The starting design is an antibody Fv modelled against an ArsR family transcriptional regulator from Candidatus Verstraetearchaeota.

Target sequence, possibly one domain of the protein: MDDKEFSNVAPLDLVILDLLRKKDGSLKDNELFEMLKTMIKDISYSKLNKALMKLELRGKINVSSLKKERLITLKSKEA

Starting design: VH: QVQLQQSAAELARPGASVKMSCKASGYTFTRFDMHWVKQRPGQGLEWIGYIEIENGNTEYNQNFKDKTTLTADKSSSTAYMQLNSLTSEDSAVYYCARDRFATPFSYWGQGTLVTVSA VL: DIVLTQSPASLAVSLGQRATISCRASESVSDDGINLLNWFQQTPGQPPKLLIYGGSKLASGVPARFSGSGSGTDFSLNIHPMEEDDTAMYFCQQSLSSPYTFGGGTKLEIK

Predicted starting complex, target first:
């Protein structure tokens, strides 16, 4: 019973951090969102923003402005 | 610069409906939720709900679920709130508000005053 | 619903002194070591302005004389030194769970 529909992905926080590591420590928010859509069936910008807020408050990422977009950068490489 | 420009004050009679707007500029409108907040003198601030601009999904404070309808028009970067079946309890200033990069309610509109009188 | 109780309801503070405003939540507003509790300032005729987020983080453009502390259910906003422009209403607000709720407010004025 190894079914892809059965894989509720790991907590969104961990998925975000993993994707950032795979992309050399940074992603634009639209790029991150599109990647998450292929992995999480009910993802939204609302859910993404809440996860980013928590990751930033925990000191795991930095979110910066890039014109009308956000740049999400992994803090600390002590992984 | 992020700006939220709200529509003009409304004067209405009991039982009527009003629809107010919040026009956003200076950011990608679909990337953020839009929240609405009510303020009556002496009652403080009440969160009404939000709309996820991207998909139109809404979440309401239970106290407002039968009173309010939140909508948005992506092409005009404008969020709307409709108040139904107005009573004097609905007389208040209504604000739209948006987060900035995980900082909650960083940007507020100037408010729309609604006055309900017989 | 998470009820936020502010105290005092009204506070008068001399210029240059410390003002302290308390916010108590009916249940924890912390999630795994982070606090989802914010502070707003409102002057008459203006929308609220964010001062503090995450319990203690200073919002952009807010003077360093504002500070926030606390965790779980007990939070404080401190203003030191008190300045003329700090005469306003102050509200705490939680963003842990819907409905997002506000404290009843504290009126701060110069003694």
């Amino acid at each position: 019973m190894d079914d892809k529909e059965f894989s509720n992905v790991a907590p969104l926080d961990l998925v975000i951090l993993d994707l950032l590591r795979k992309k050399d420590g940074s992603l634009k928010d639209n790029e991150l969102f599109e990647m998450l859509k292929t992995m999480i069936k009910d993802i939204s910008y609302s859910k993404l923003n809440k996860a980013l807020m928590k990751l930033e408050l925990r000191g795991k990422i930095n979110v910066s402005s890039l014109k009308k977009e956000r740049l999400i950068t992994l803090k600390s490489k002590e992984a | 610069q992020v700006q939220l420009q709200q529509s003009a004050a409304e004067l209405a009679r009991p039982g009527a409906s009003v629809k107010m707007s919040c026009k956003a500029s200076g950011y990608t409108f679909t990337r953020f939720d839009m929240h609405w907040v009510k303020q009556r003198p002496g009652q403080g601030l009440e969160w009404i709900g939000y709309i996820e601009i991207e998909n139109g999904n809404t979440e309401y404070n239970q106290n407002f679920k039968d009173k309010t309808t939140l909508t948005a028009d992506k092409s005009s970067s404008t969020a709307y709130m409709q108040l139904n079946s107005l009573t004097s309890e609905d007389s208040a200033v209504y604000y739209c508000a948006r987060d900035r990069f995980a900082t909650p309610f960083s940007y507020w509109g100037q408010g729309t005053l609604v006055t309900v009188s017989a | 619903d998470i009820v936020l109780t502010q105290s005092p309801a009204s506070l008068a503070v001399s210029l240059g002194q410390r003002a302290t405003i308390s916010c108590r939540a009916s249940e924890s507003v912390s999630d795994d070591g982070i606090n989802l509790l914010n502070w707003f300032q409102q002057t008459p005729g203006q929308p609220p302005k964010l001062l503090i987020y995450g319990g203690s983080k200073l919002a952009s453009g807010v003077p360093a004389r504002f500070s926030g502390s606390g965790s779980g259910t007990d939070f404080s906003l401190n203003i030191h030194p008190m300045e003329e422009d700090d005469t306003a209403m102050y509200f705490c607000q939680q963003s842990l769970s819907s409905p997002y709720t506000f404290g009843g407010g504290t009126k701060l004025e110069i003694k």

All structures and binding effects described here are computed, not measured. Binder residues carry the label VH or VL, and numbering runs sequentially along each chain instead of following an antibody scheme.

VL lies against a basic target helix. VL D31 and D32 form salt bridges with target K54 and R58, while VL I34, Y53 and K57 gather around target L57. The first two VH loops meet target Y45 and S46, and VH F101, in the third, rests on the target's strands. Each candidate is made from the best design so far, called the reference, and compared with it.

Q: VL D31 pairs with target K54, and its backbone hydrogen-bonds to target R58. What does VL D31W do?

A: It is predicted to diminish binding and is dropped. Tryptophan lies against target K54, but both polar links disappear. Contact with a large ring seems a poor substitute for the charge pair.

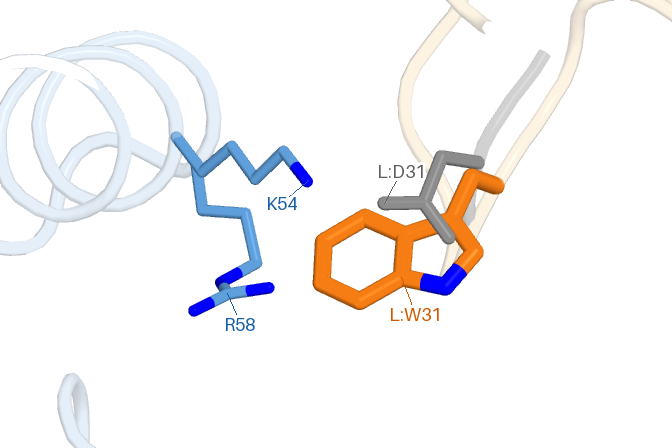
VL D31W beside target K54 and R58, with the old side chain gray, the new one orange and target residues blue. The close-ups each come from a single predicted structure, whose polar contacts are dashed; the text counts only contacts that most of the models share.

Q: VH Y27 grazes target K68, VH D33 hydrogen-bonds to target S46, and VH N55 brushes target S44. How do VH Y27Q, D33L and N55D fare together?

A: They are predicted to boost binding, and this candidate becomes the reference. VH L33 sits against target Y45 and S46, and the pose shifts. VH F29 gains contact with target E69 and R70, and VH T30 bonds backbone to backbone with target K68, while VH R31 loses its salt bridge to target D29. No single mutation can be credited.

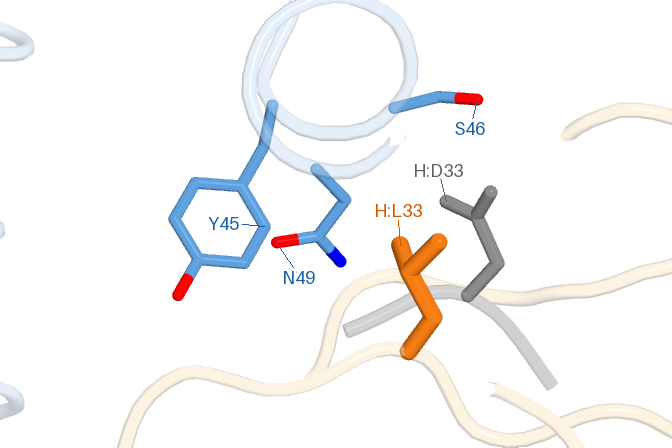
VH D33L with target Y45, S46 and N49.

Q: VH F101 covers target V63, S64 and S65, with a backbone hydrogen bond to target R70. What follows from VH F101N?

A: The mutation is predicted to be advantageous and is carried forward. Asparagine keeps most of those contacts and adds hydrogen bonds to target S65 and the backbone of target V63. An amide probably suits this strand because it satisfies polar groups that a phenyl ring can only cover.

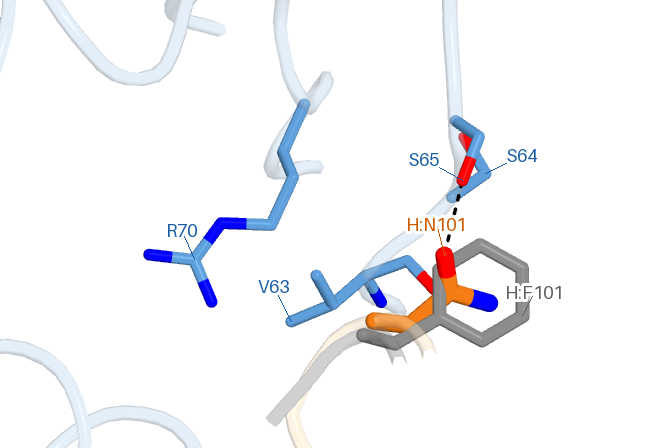
VH F101N with target V63, S64, S65 and R70.

Q: In the updated reference, VL D31 still pairs with target K54. How does VL D31W behave here?

A: Again it is predicted to diminish binding, so aspartate stays. The ring touches target K54 without a salt bridge, and VL I34 loses contact with target R58. The same result in two backgrounds suggests that the charge matters.

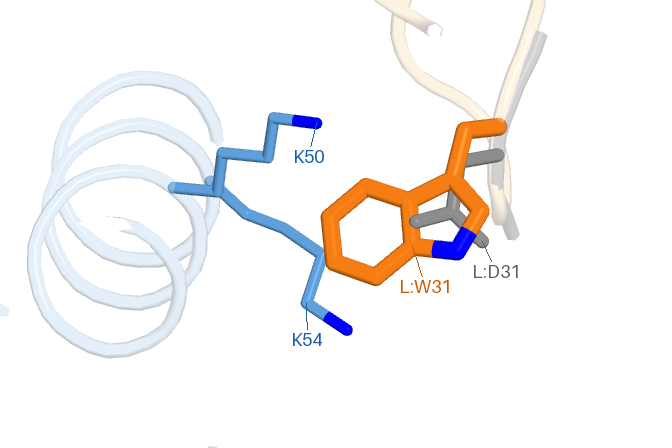
VL D31W with target K50 and K54.

Q: VL I34 nestles among target K54, L57 and R58. What is the effect of VL I34L?

A: The swap is predicted to be tolerated, with no clear gain, and the reference stands. Leucine reaches the same residues, so the exact branching of this hydrophobic side chain appears unimportant.

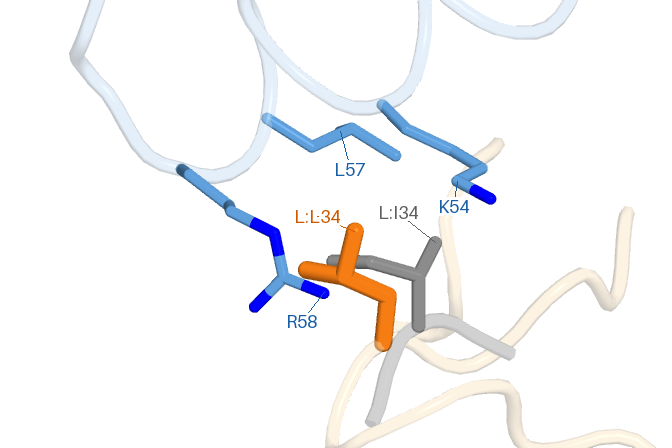
VL I34L with target K54, L57 and R58.

Q: VH L33 rests on target Y45 and S46. What happens when VH L33D restores the original residue?

A: Predicted binding is about the same, and leucine is retained. Aspartate recovers its hydrogen bond to target S46, and the pose shifts, regaining starting contacts such as VH R31 with target D29. This position seems to choose between comparable arrangements, so leucine alone may not explain the earlier gain.

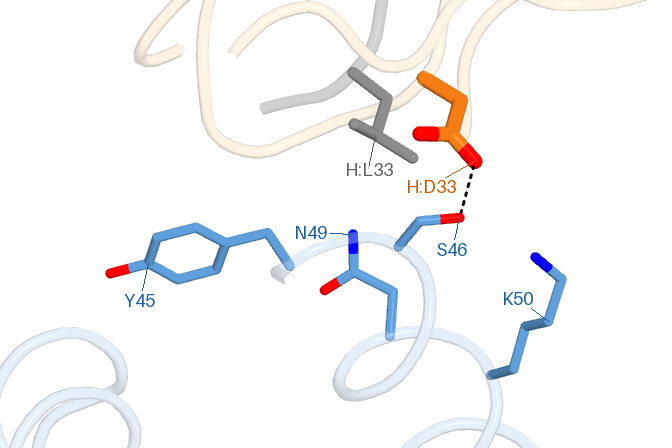
VH L33D with target Y45, S46, N49 and K50.

Q: VL Y53, a framework residue, leans on target L57. What does VL Y53D bring?

A: It is predicted to be severely damaging and is discarded. Aspartate hardly reaches target L57. The likely cost is uncovering a hydrophobic side chain while placing a charge near it.

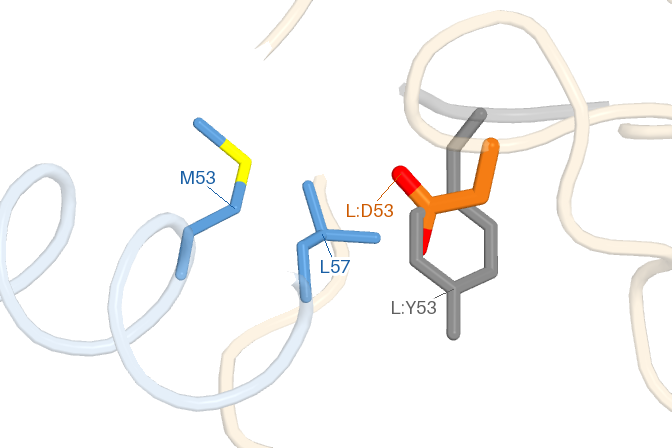
VL Y53D with target M53 and L57.

Q: VL S95 makes only glancing contact with target K50. How does VL S95Q compare?

A: It is predicted to boost binding and joins the reference. The backbone of VL Q95 hydrogen-bonds to target K50, and VH T30 settles against target K68, although VH N101 loses its bond to target V63 and VH D99 its bond to target N49. Since the new bond uses the backbone, glutamine may act indirectly by adjusting the loop.

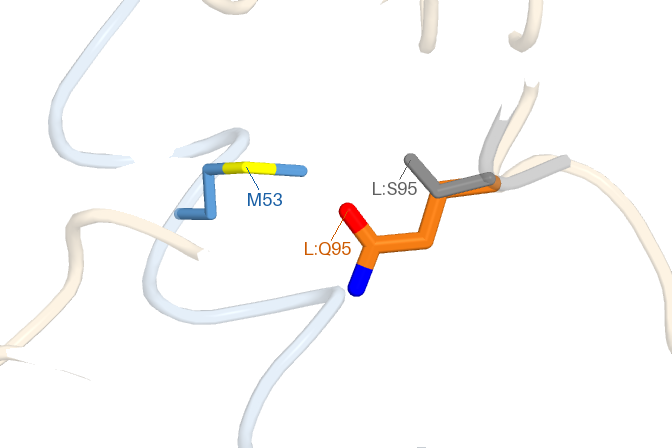
VL S95Q with target M53.

Q: VH E54 has no lasting contact with the target in the reference. What does VH E54Q do?

A: The mutation is predicted to be neutral and is not adopted. Glutamine finds no steady partner either, which probably explains why removing the charge matters little.

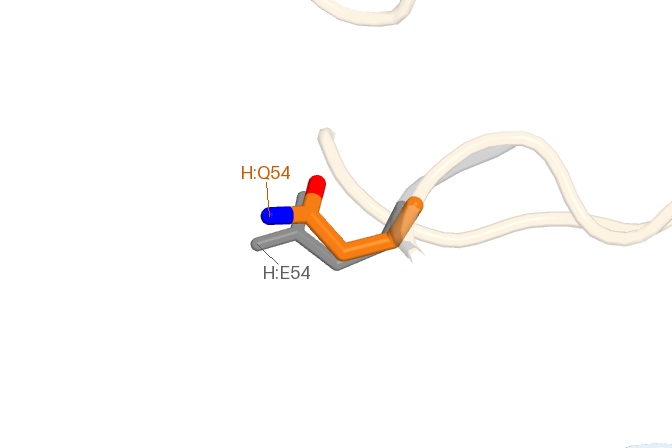
VH E54Q, with no target residue near enough to draw.

Q: VH R31 hydrogen-bonds to target N30 and lies along target F33 and Y45. VL D32 pairs with target R58, and VL G54 skims target L57. What comes of VH R31F with VL D32Q and G54R?

A: The combination is predicted to diminish binding sharply and is set aside. No reliable pose emerges, so its contacts cannot be read. Lost polar links and added bulk are both plausible causes.

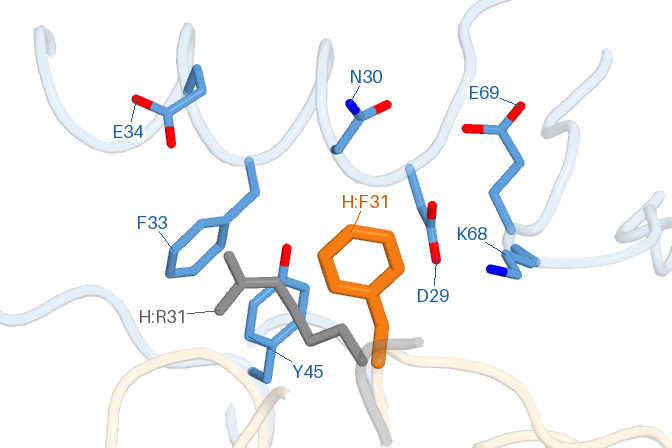
VH R31F with target residues including N30, F33 and Y45.

Q: VL I34 contacts target K54, L57 and R58, VL L36 meets target K50, and VL Y53 covers target L57. How do VL I34E, L36F and Y53I fare?

A: Together they are predicted to be highly damaging, and none is kept. VL E34 gains a salt bridge to target R58, and VL F36 spreads over target K50, M53 and K54. However, VL E34 lets go of target L57, and VL I53 only grazes it. Uncovering that leucine may outweigh the new contacts.

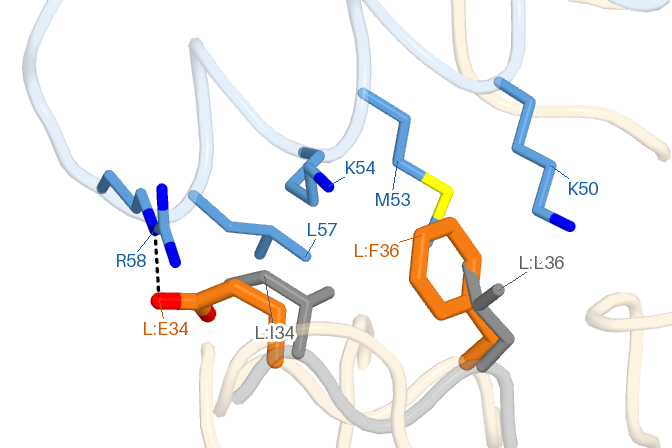
VL I34E and L36F with target K50, M53, K54, L57 and R58.

Q: VH L33 sits against target Y45 and S46. What about an aromatic ring there, with VH L33F?

A: This candidate is predicted to diminish binding greatly, so leucine remains. Phenylalanine keeps both contacts and reaches target N49, but VH Y50 comes away from target S46 and VH T30 no longer rests against target K68. Since leucine and aspartate perform alike, excess size is the likelier problem than polarity.

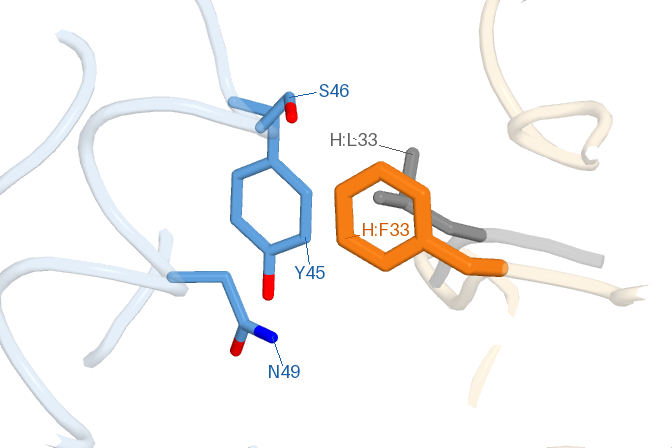
VH L33F with target Y45, S46 and N49.

Q: VL D31 forms a salt bridge with target K54. What does the charge reversal VL D31K do?

A: It is predicted to be strongly damaging and is rejected. The bridge vanishes, and the new lysine merely brushes target M1. Repulsion from the basic helix could explain why lysine costs more than uncharged tryptophan.

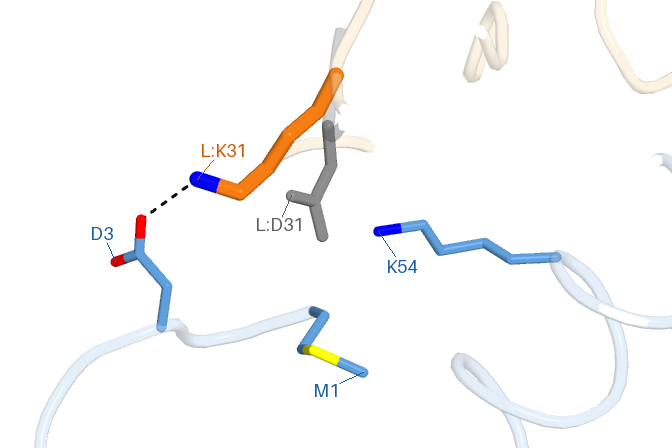
VL D31K with target M1, D3 and K54.

Q: VH T28 grazes target K67 and K68, VH F29 lies on target E69 and R70, and VL L36 touches target K50. What results from VH T28Y and F29Y with VL L36Q?

A: The set is predicted to be tolerated, without displacing the reference. VH Y29 adds a hydrogen bond to target S65, and VH Y28 stays peripheral. VL Q36 loosens its contact with target K50, which VL Y100 now engages. Gains and losses may cancel.

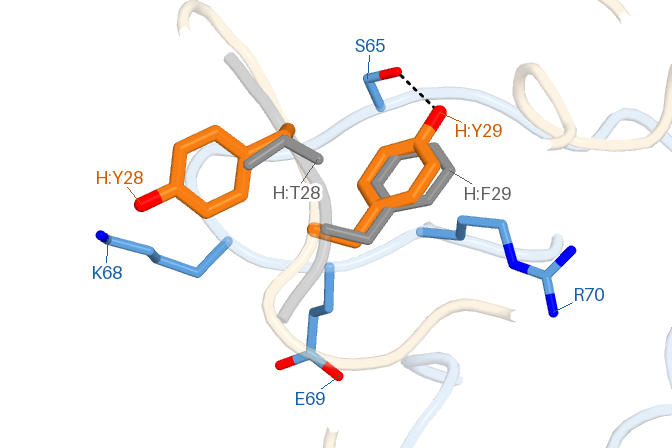
VH F29Y and T28Y with target S65, K68, E69 and R70.

Q: VH F32 lightly touches target Y45, while VL L36 and Y53 rest on target K50 and L57, respectively. How does VH F32L fare with VL L36E and Y53D?

A: The candidate is predicted to diminish binding steeply and is dropped. It has no dependable pose. VL Y53D, very costly on its own, may be enough to explain this, so little can be concluded about its companions.

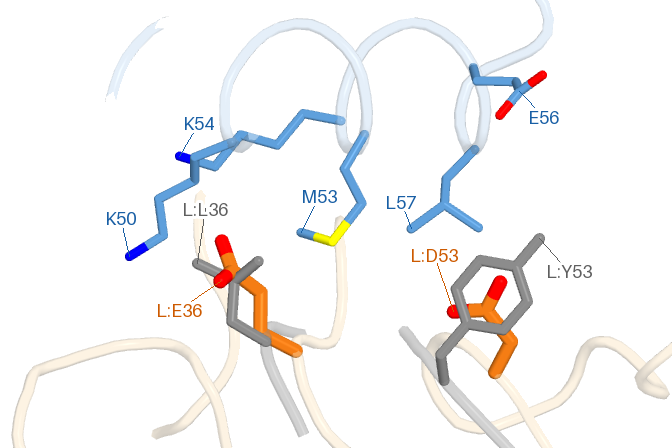
VL L36E and Y53D with target K50, M53, K54, E56 and L57.

Q: VH T28 skims target K67 and K68, VH R31 engages target N30, F33 and Y45, and VH P104 sits on target M53. What do VH T28I, R31H and P104S do?

A: They are predicted to be very damaging, and the reference holds. VH I28 meets target K68, but VH H31 keeps only target Y45, VH S104 leaves target M53, and VH T30 loses its backbone bond to target K68. Any of these losses could contribute.

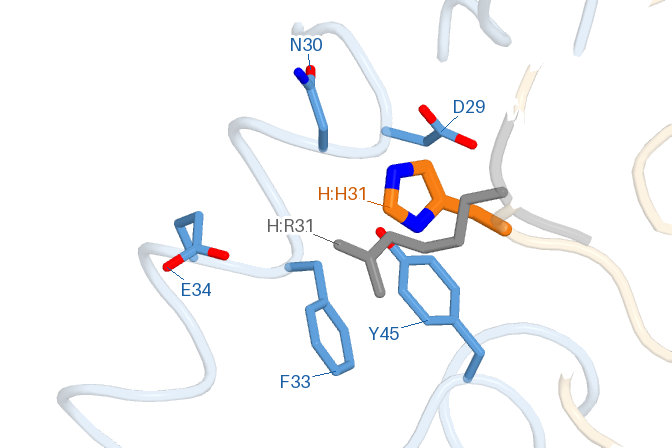
VH R31H with target D29, N30, F33, E34 and Y45.

Q: VL G54 only just reaches target L57. What is the effect of VL G54R alone?

A: It is predicted to diminish binding markedly, and glycine stays. Arginine contacts target M53 and L57, but VH N101 comes away from target V63 and S64, and the first VH loop rearranges its contacts. The added bulk probably disturbs the seating of the whole Fv, and may also account for the earlier combination containing it.

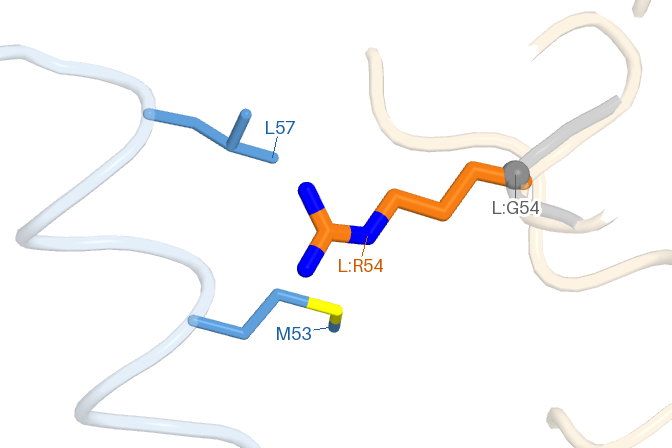
VL G54R with target M53 and L57, the old binder laid onto the new pose.

Q: VL L96 hydrogen-bonds to target K50 through its backbone. What does VL L96G change?

A: It is predicted to be tolerated, with binding about level, and is not taken up. Glycine makes the same backbone bond, suggesting that the leucine side chain adds little.

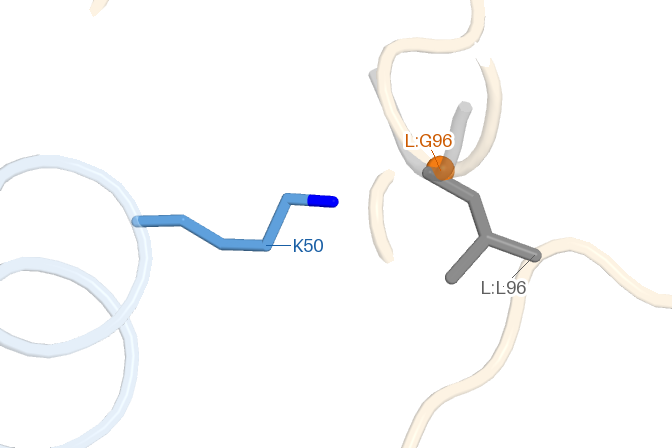
VL L96G with target K50.

The best design overall carries VH Y27Q, D33L, N55D and F101N with VL S95Q. It is predicted to bind far better than the starting design, and its interface is modelled with confidence.

Final design: VH: QVQLQQSAAELARPGASVKMSCKASGQTFTRFLMHWVKQRPGQGLEWIGYIEIEDGNTEYNQNFKDKTTLTADKSSSTAYMQLNSLTSEDSAVYYCARDRNATPFSYWGQGTLVTVSA VL: DIVLTQSPASLAVSLGQRATISCRASESVSDDGINLLNWFQQTPGQPPKLLIYGGSKLASGVPARFSGSGSGTDFSLNIHPMEEDDTAMYFCQQQLSSPYTFGGGTKLEIK

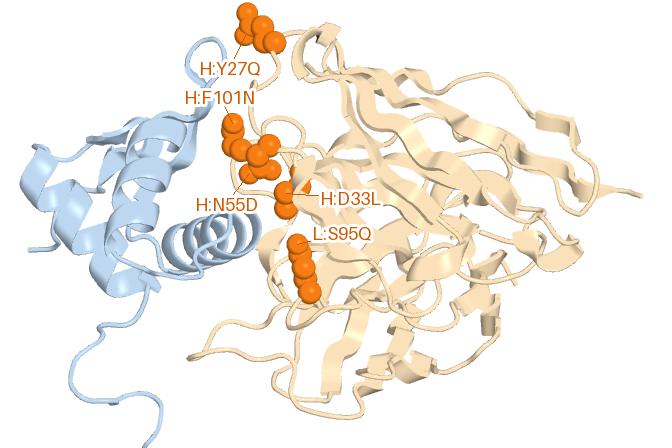
The whole final complex, with the target pale blue, the binder pale orange and side chains that differ from the start as orange spheres.

Along the target's basic helix, the predictions favor acidic residues beside a hydrophobic patch. VL D31 pairs with target K54, and VL D32, never varied alone, pairs with target R58. Target L57 is best covered by the ring of VL Y53 and by isoleucine or leucine at VL 34. Target K50 is held by the backbone at VL 95 and 96, with glutamine preferred to serine at VL 95.

On the target's strands, the predictions favor a small hydrogen-bonding amide at VH 101 over a phenyl ring. VH 33 accepts leucine or aspartate. VH F29, T30, R31 and P104 also carry the modelled interface, though their separate contributions are untested.

The changes to avoid, by these predictions, are removing or reversing the charge at VL 31, uncovering target L57, and adding bulk at VH 33 or VL 54, where extra local contacts come with losses elsewhere.